Researcher: The target is a YlbF family regulator from a Clostridia bacterium, possibly a single domain of it: MSVYDKAYELAQALINSPEYLHYMACKEKLEKDLASYSMLQHFRRQQWEVQMFRLLGHEVNEEVTQELEQLYAYLSAEPVINEYLTAEYQFSRMVSTVQKILSEAIGFWTVDEPCDKNIN

The starting design is a 66-residue minibinder: SEAFRRLKEFLRDLFKNKPGAPELLAELDEQIDIGEAAADEEDAEGVDAAMQAMVDLVDDFRDNNQ

This is the structural model for those sequences.
């Protein structure tokens, strides 16, 4: 039984989980609501562009930031979008927990060593 | 659909007190009507094009009013 056989078993457990199945059902419902789906995708693109501007050291207009916050509040109040975002968050927490288990077991994030070459 | 009606209300509230808002809102309303017609026809590309046009209108408005 290889490490890769175990990784495959983990992947199967994830995609068969109630969290994943619920997330996929909400995603399917959202994709059928063409207006809501398009709005959320365009919002995410705009949000990503603002974040990239900040990372590159550019100043972002406060009015733009406030408008994006208002748009997010509007979008997340829409039921089909809210259900999707909630389900996405819950599944993302499961994935993050799996990633944390792996990182802690391997020691990738340990900082108790004085040498940086142990980051592997 | 209900999503487009709510979007009209949101945009009117967002821009109601800004210089040049009546012209912007009229252009946005036109794109919303186009998007509604596309959604009624299950035309995903048409909905996305209308959304992109609205984004471009807001970006142009914001650039001209900075």
């Amino acid at each position: 039984m290889s490490v890769y056989d175990k990784a495959y078993e983990l992947a199967q457990a994830l995609i068969n989980s109630p969290e994943y199945l619920h997330y996929m059902a909400c995603k399917e419902k959202l994709e059928k609501d063409l207006a809501s789906y398009s709005m959320l995708q365009h919002f995410r693109r705009q949000q990503w562009e603002v974040q990239m501007f900040r990372l590159l050291g550019h100043e972002v207009n406060e009015e733009v930031t406030q408008e994006l916050e208002q748009l997010y509040a509007y979008l997340s109040a829409e039921p089909v979008i809210n259900e999707y975002l909630t389900a996405e968050y819950q599944f993302s927490r499961m994935v993050s927990t799996v990633q944390k288990i792996l990182s802690e077991a391997i020691g990738f994030w340990t900082v108790d060593e004085p040498c940086d070459k142990n980051i592997n | 659909s209900e999503a487009f009606r709510r979007l009209k209300e949101f945009l009117r509230d967002l821009f109601k007190n800004k210089p040049g808002a009546p012209e912007l809102l009229a252009e946005l309303d036109e794109q919303i009507d186009i998007g509604e017609a596309a959604a009624d026809e299950e035309d995903a590309e048409g909905v996305d094009a209308a959304m992109q046009a609205m984004v471009d209108l807001v970006d142009d408005f914001r650039d001209n009013n900075q």

How does it sit?

Modeller: All structures and binding outcomes here are computer predictions, not measurements. The binder docks through helices 1 and 3. On helix 1, F4, L7 and F10 cover the target's A35, M39, Q70, L71 and Y74. On helix 3, V47, D48, M51, Q52 and V55 run along the target's helix from L34 to Q46. The binder's R6, K18 and R62 form salt bridges with target glutamates. This design is our first reference.

Researcher: Does D43N make a stronger binder than the reference, or a weaker one?

Modeller: Neither; it is predicted to bind equivalently. This binder loop position only grazes the target's L34, with either side chain, so its charge seems to matter little.

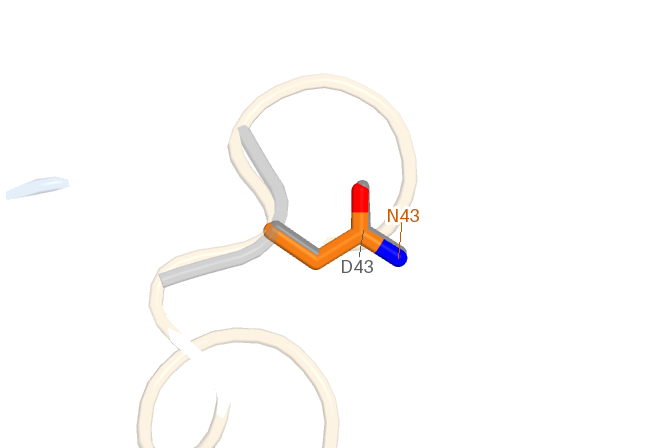
D43N, with the old side chain gray and the new one orange; target residues, blue in these close-ups, are too distant to appear here. Throughout, dashed lines are the polar contacts of just the one model drawn; only those that persist from model to model count as bonds in the text.

Researcher: Would E42F, next door, be a step backward?

Modeller: Yes, predicted binding worsens. The binder's E42 only brushes the target's L34. Phenylalanine might in principle pack against that leucine, but the design has no reliable docked pose.

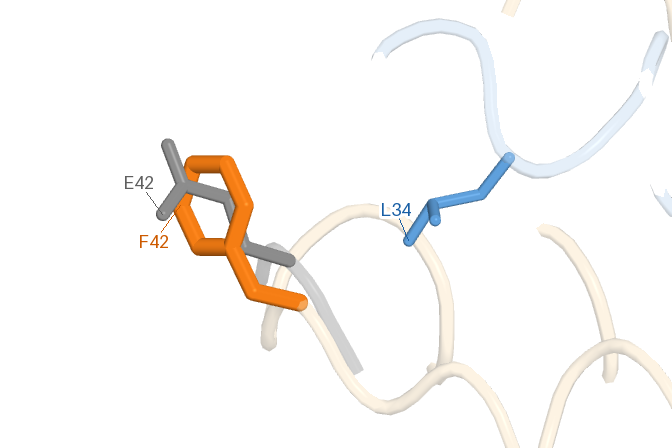
E42F beside the target's L34.

Researcher: Would E42W tighten or loosen the grip?

Modeller: Loosen it, by prediction, and again the pose is uncertain. Both aromatics fare worse than glutamate, suggesting this loop prefers a polar side chain, though its faint contact with the target's L34 doesn't explain why.

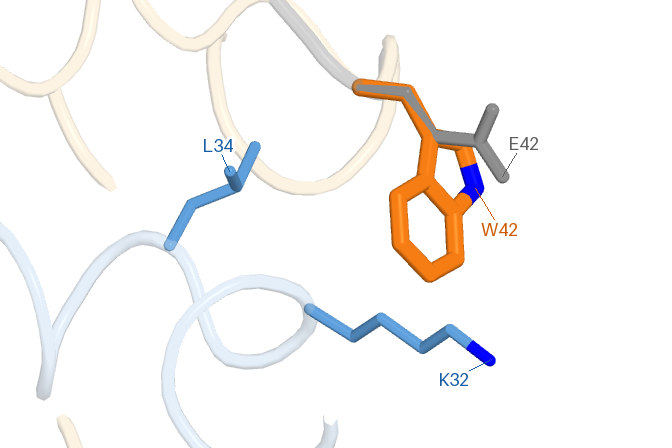
E42W laid onto the reference's pose, with the target's K32 and L34.

Researcher: Is F10E stronger or weaker than the reference?

Modeller: Weaker, as modelled. The binder's F10 lies against the target's Q70, L71 and Y74, and with glutamate no dependable pose emerges. Presumably it hurts to lose the ring and put a charge on a largely hydrophobic patch.

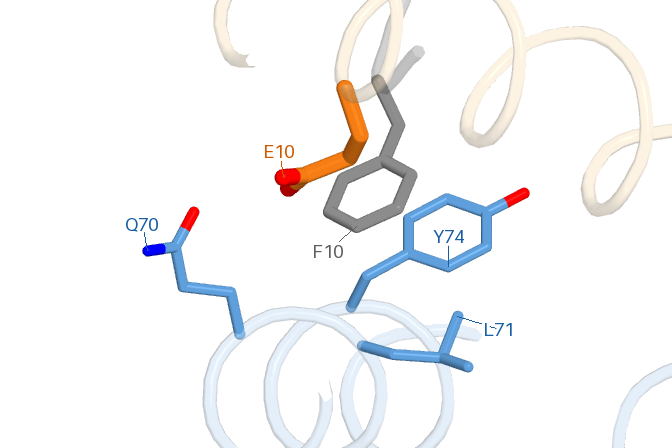
F10E laid onto the reference's pose, with the target's Q70, L71 and Y74.

Researcher: Would A3F set the binder back?

Modeller: Yes, computed binding drops. A3, on helix 1, lightly touches the target's A35, S36, M39 and Y74. The variant's placement is uncertain, but a gap bordered so closely may have no room for a ring.

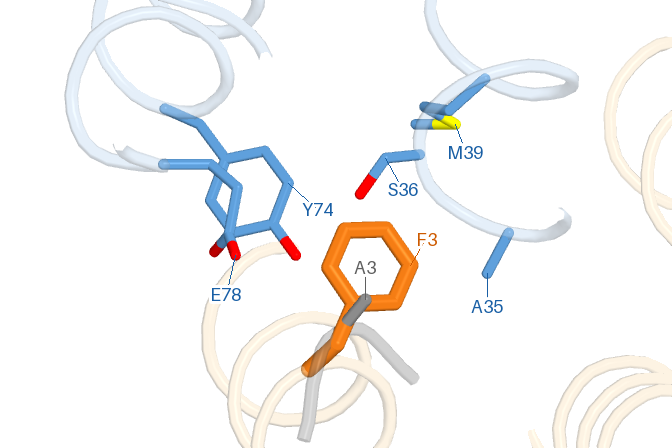
A3F among the target's A35, S36, M39, Y74 and E78.

Researcher: What does L7F do to the grip?

Modeller: It is predicted to tighten it. The leucine, on helix 1, rests on the target's M39 and makes a backbone hydrogen bond to Y74. Phenylalanine keeps both and also packs against Y74, while the binder's F15 gains contact with the target's E67. The ring probably fills the space between the target's helices better. This design becomes the reference.

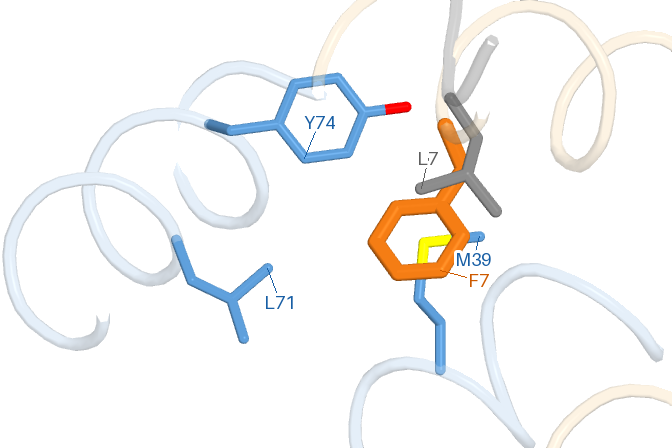
L7F with the target's M39, L71 and Y74.

Researcher: Which describes F4I, stronger or weaker?

Modeller: Much weaker, the prediction says. The binder's F4 covers the target's A35, and isoleucine leaves no convincing pose. A small alanine may need a broad, flat partner that a shorter, branched side chain can't supply.

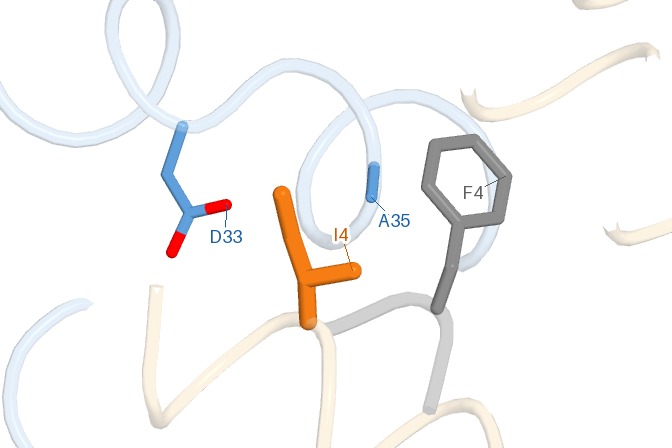
F4I near the target's D33 and A35.

Researcher: Would D43M be a step backward?

Modeller: Yes, modelled binding worsens. Aspartate's faint touch on the target's L34 gives way to no lasting contact, and the binder's Q52 loses its hydrogen bond to the target's H42. Since asparagine is tolerated, this loop may simply prefer a small polar residue.

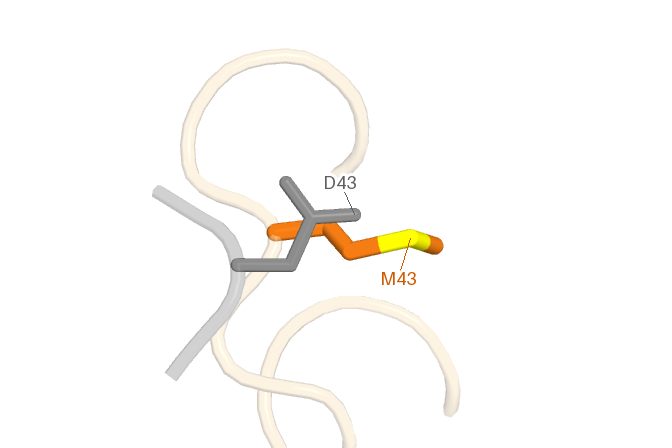
D43M, with no target residue close enough to be drawn.

Researcher: Would Q52S tighten or loosen things?

Modeller: Neither, going by the prediction. Q52, on helix 3, packs against the target's H42 and hydrogen-bonds to it, whereas serine hardly reaches it. Those contacts look dispensable, though the reference keeps glutamine.

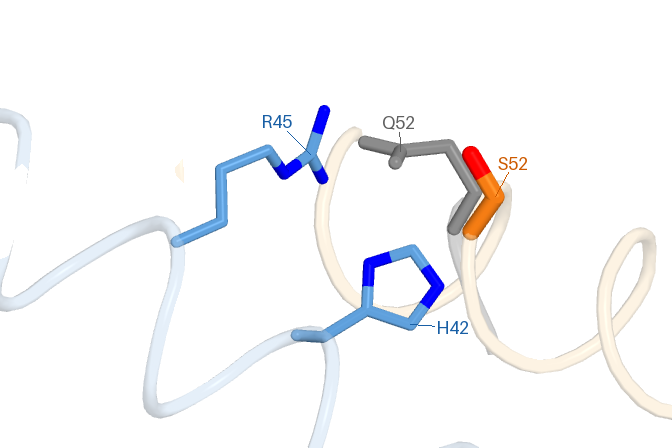
Q52S with the target's H42 and R45.

Researcher: Does D48Y bind more strongly or more weakly?

Modeller: More weakly, as computed. D48, on helix 3, hydrogen-bonds to the target's S38 and H42, and the tyrosine design can't be placed with confidence. A compact acceptor probably fits this polar spot better than a bulky ring.

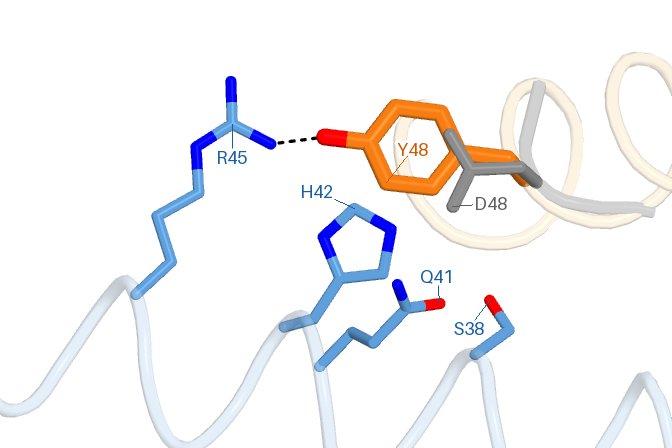
D48Y with the target's S38, Q41, H42 and R45.

Researcher: Is V55T a step backward?

Modeller: No, a large predicted step forward. Valine, on helix 3, leans on the target's H42; threonine leans on Q46 instead. The binder's F4 gains the target's M39, while the F15 contact with E67 and the Q52 hydrogen bond to H42 go. A similarly sized but more polar side chain may suit these polar neighbours, though the contacts don't explain so large a gain. The reference now carries L7F and V55T.

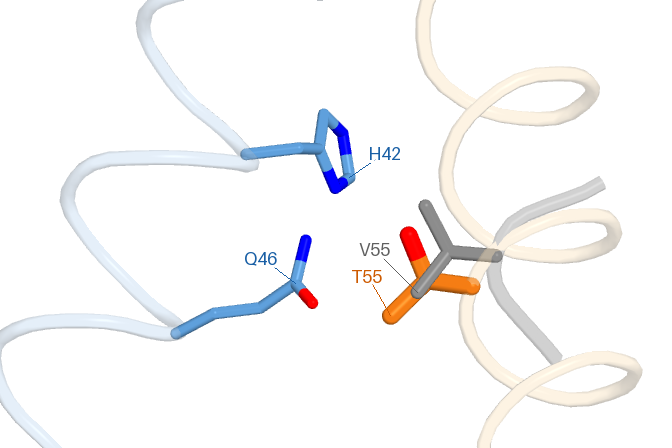
V55T with the target's H42 and Q46.

Researcher: Would M51L tighten or loosen the hold?

Modeller: Loosen it greatly, in the prediction. Both residues pack from helix 3 against the target's S38, M39 and H42. The binder's F7, V47 and T55 gain contacts with the target's L71, S38 and H42 respectively, while L14 loses Q70 and D48 loses its hydrogen bond to H42. That exchange doesn't clearly account for the drop; perhaps flexible, unbranched methionine fits where leucine shifts its neighbours.

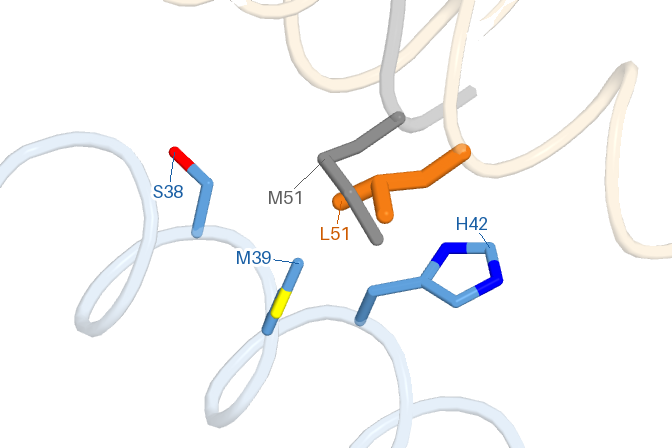
M51L against the target's S38, M39 and H42.

Researcher: Is R62G the stronger binder or the weaker?

Modeller: Predicted to be far weaker. R62, late in helix 3, forms a salt bridge with the target's E67, and with glycine the docking becomes unreliable. Glycine offers no side chain to E67 and may also let the helix fray.

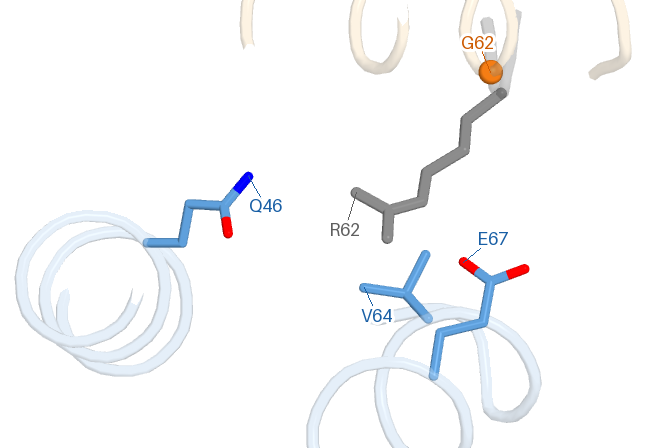
R62G with the target's Q46, V64 and E67.

Researcher: Would F7Y lose ground?

Modeller: No, the prediction is more like standing still. Tyrosine keeps the target's M39 and the backbone hydrogen bond to Y74, but packs on L71 in place of Y74. The binder's F15 regains the target's E67 as K18 loses its salt bridge there. Either ring seems acceptable, and phenylalanine stays.

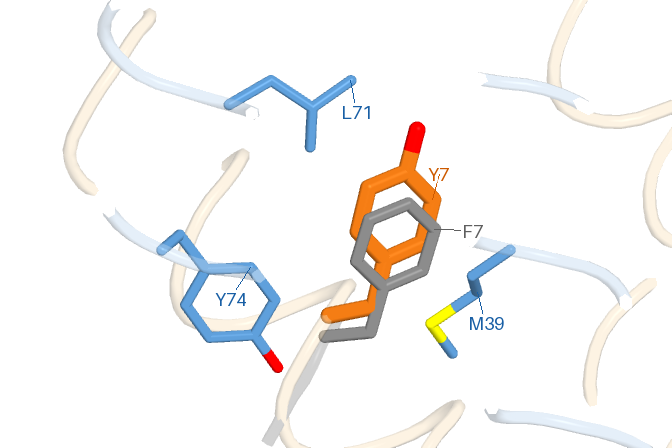
F7Y with the target's M39, L71 and Y74.

Researcher: Does R62H tighten or loosen the grip?

Modeller: Tighten it, as modelled. In place of arginine's salt bridge, histidine hydrogen-bonds to the target's E67 and packs against it and V64. The binder's F7 gains the target's L71 and F15 gains E67, though K18 loses its salt bridge to E63. Taken with glycine, this suggests that engaging E67 matters more than a full positive charge. R62H joins the reference.

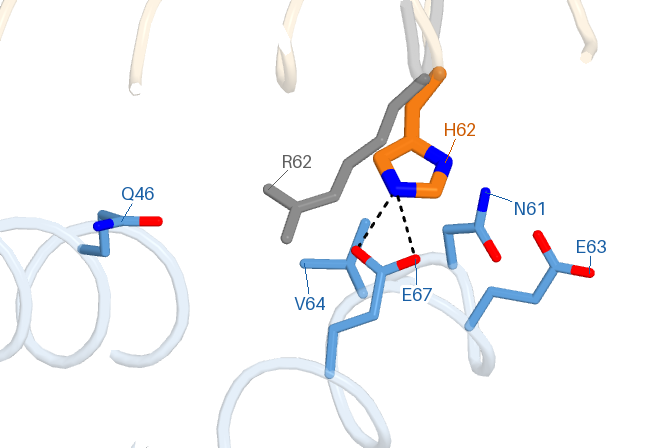
R62H with the target's Q46, N61, E63, V64 and E67.

Researcher: Is F7L, restoring the original leucine, stronger or weaker?

Modeller: Far weaker, by prediction. Phenylalanine spans the target's M39, L71 and Y74, with the backbone hydrogen bond to Y74. Leucine retains only M39, and the binder's F4 loses its own contact with M39. This supports the need for a ring here.

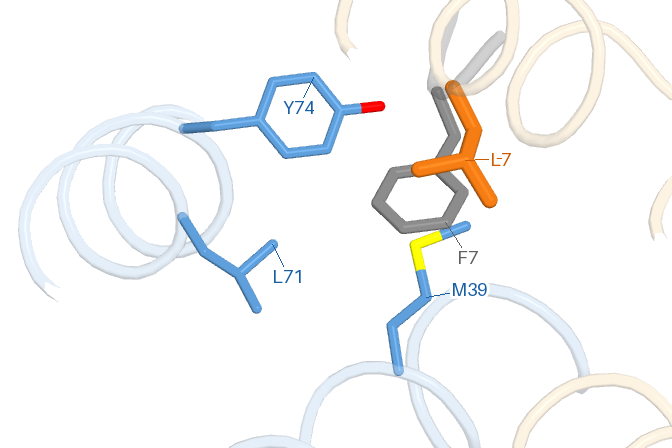
F7L with the target's M39, L71 and Y74.

Researcher: Which design is best overall?

Modeller: The one carrying L7F, V55T and R62H, which has a confidently modelled interface and is predicted to bind far better than the start: SEAFRRFKEFLRDLFKNKPGAPELLAELDEQIDIGEAAADEEDAEGVDAAMQAMTDLVDDFHDNNQ

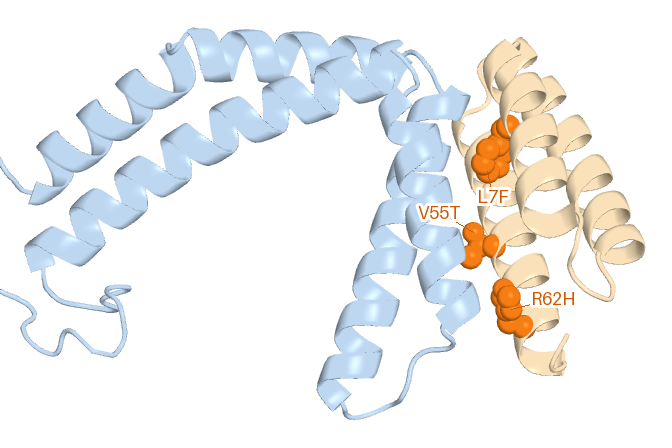
The final complex, with the target pale blue, the binder pale orange and the side chains that differ from the start as orange spheres.

Researcher: So what does this target want from a binder?

Modeller: The predictions favor aromatics on helix 1: phenylalanine at 4 over the target's A35 and M39, phenylalanine or tyrosine at 7 between M39, L71 and Y74, and phenylalanine at 10 against Q70, L71 and Y74. On helix 3 they favor aspartate at 48 and methionine at 51 by the target's H42, threonine at 55 by Q46, and histidine at 62 against V64 and E67. Position 52 tolerates serine.

They argue against bulky rings at binder positions 3, 42 and 48, methionine at 43, a negative charge at 10 and glycine at 62. They also disfavor isoleucine at 4 and leucine at 7 or 51, so shape appears to matter as well as hydrophobicity.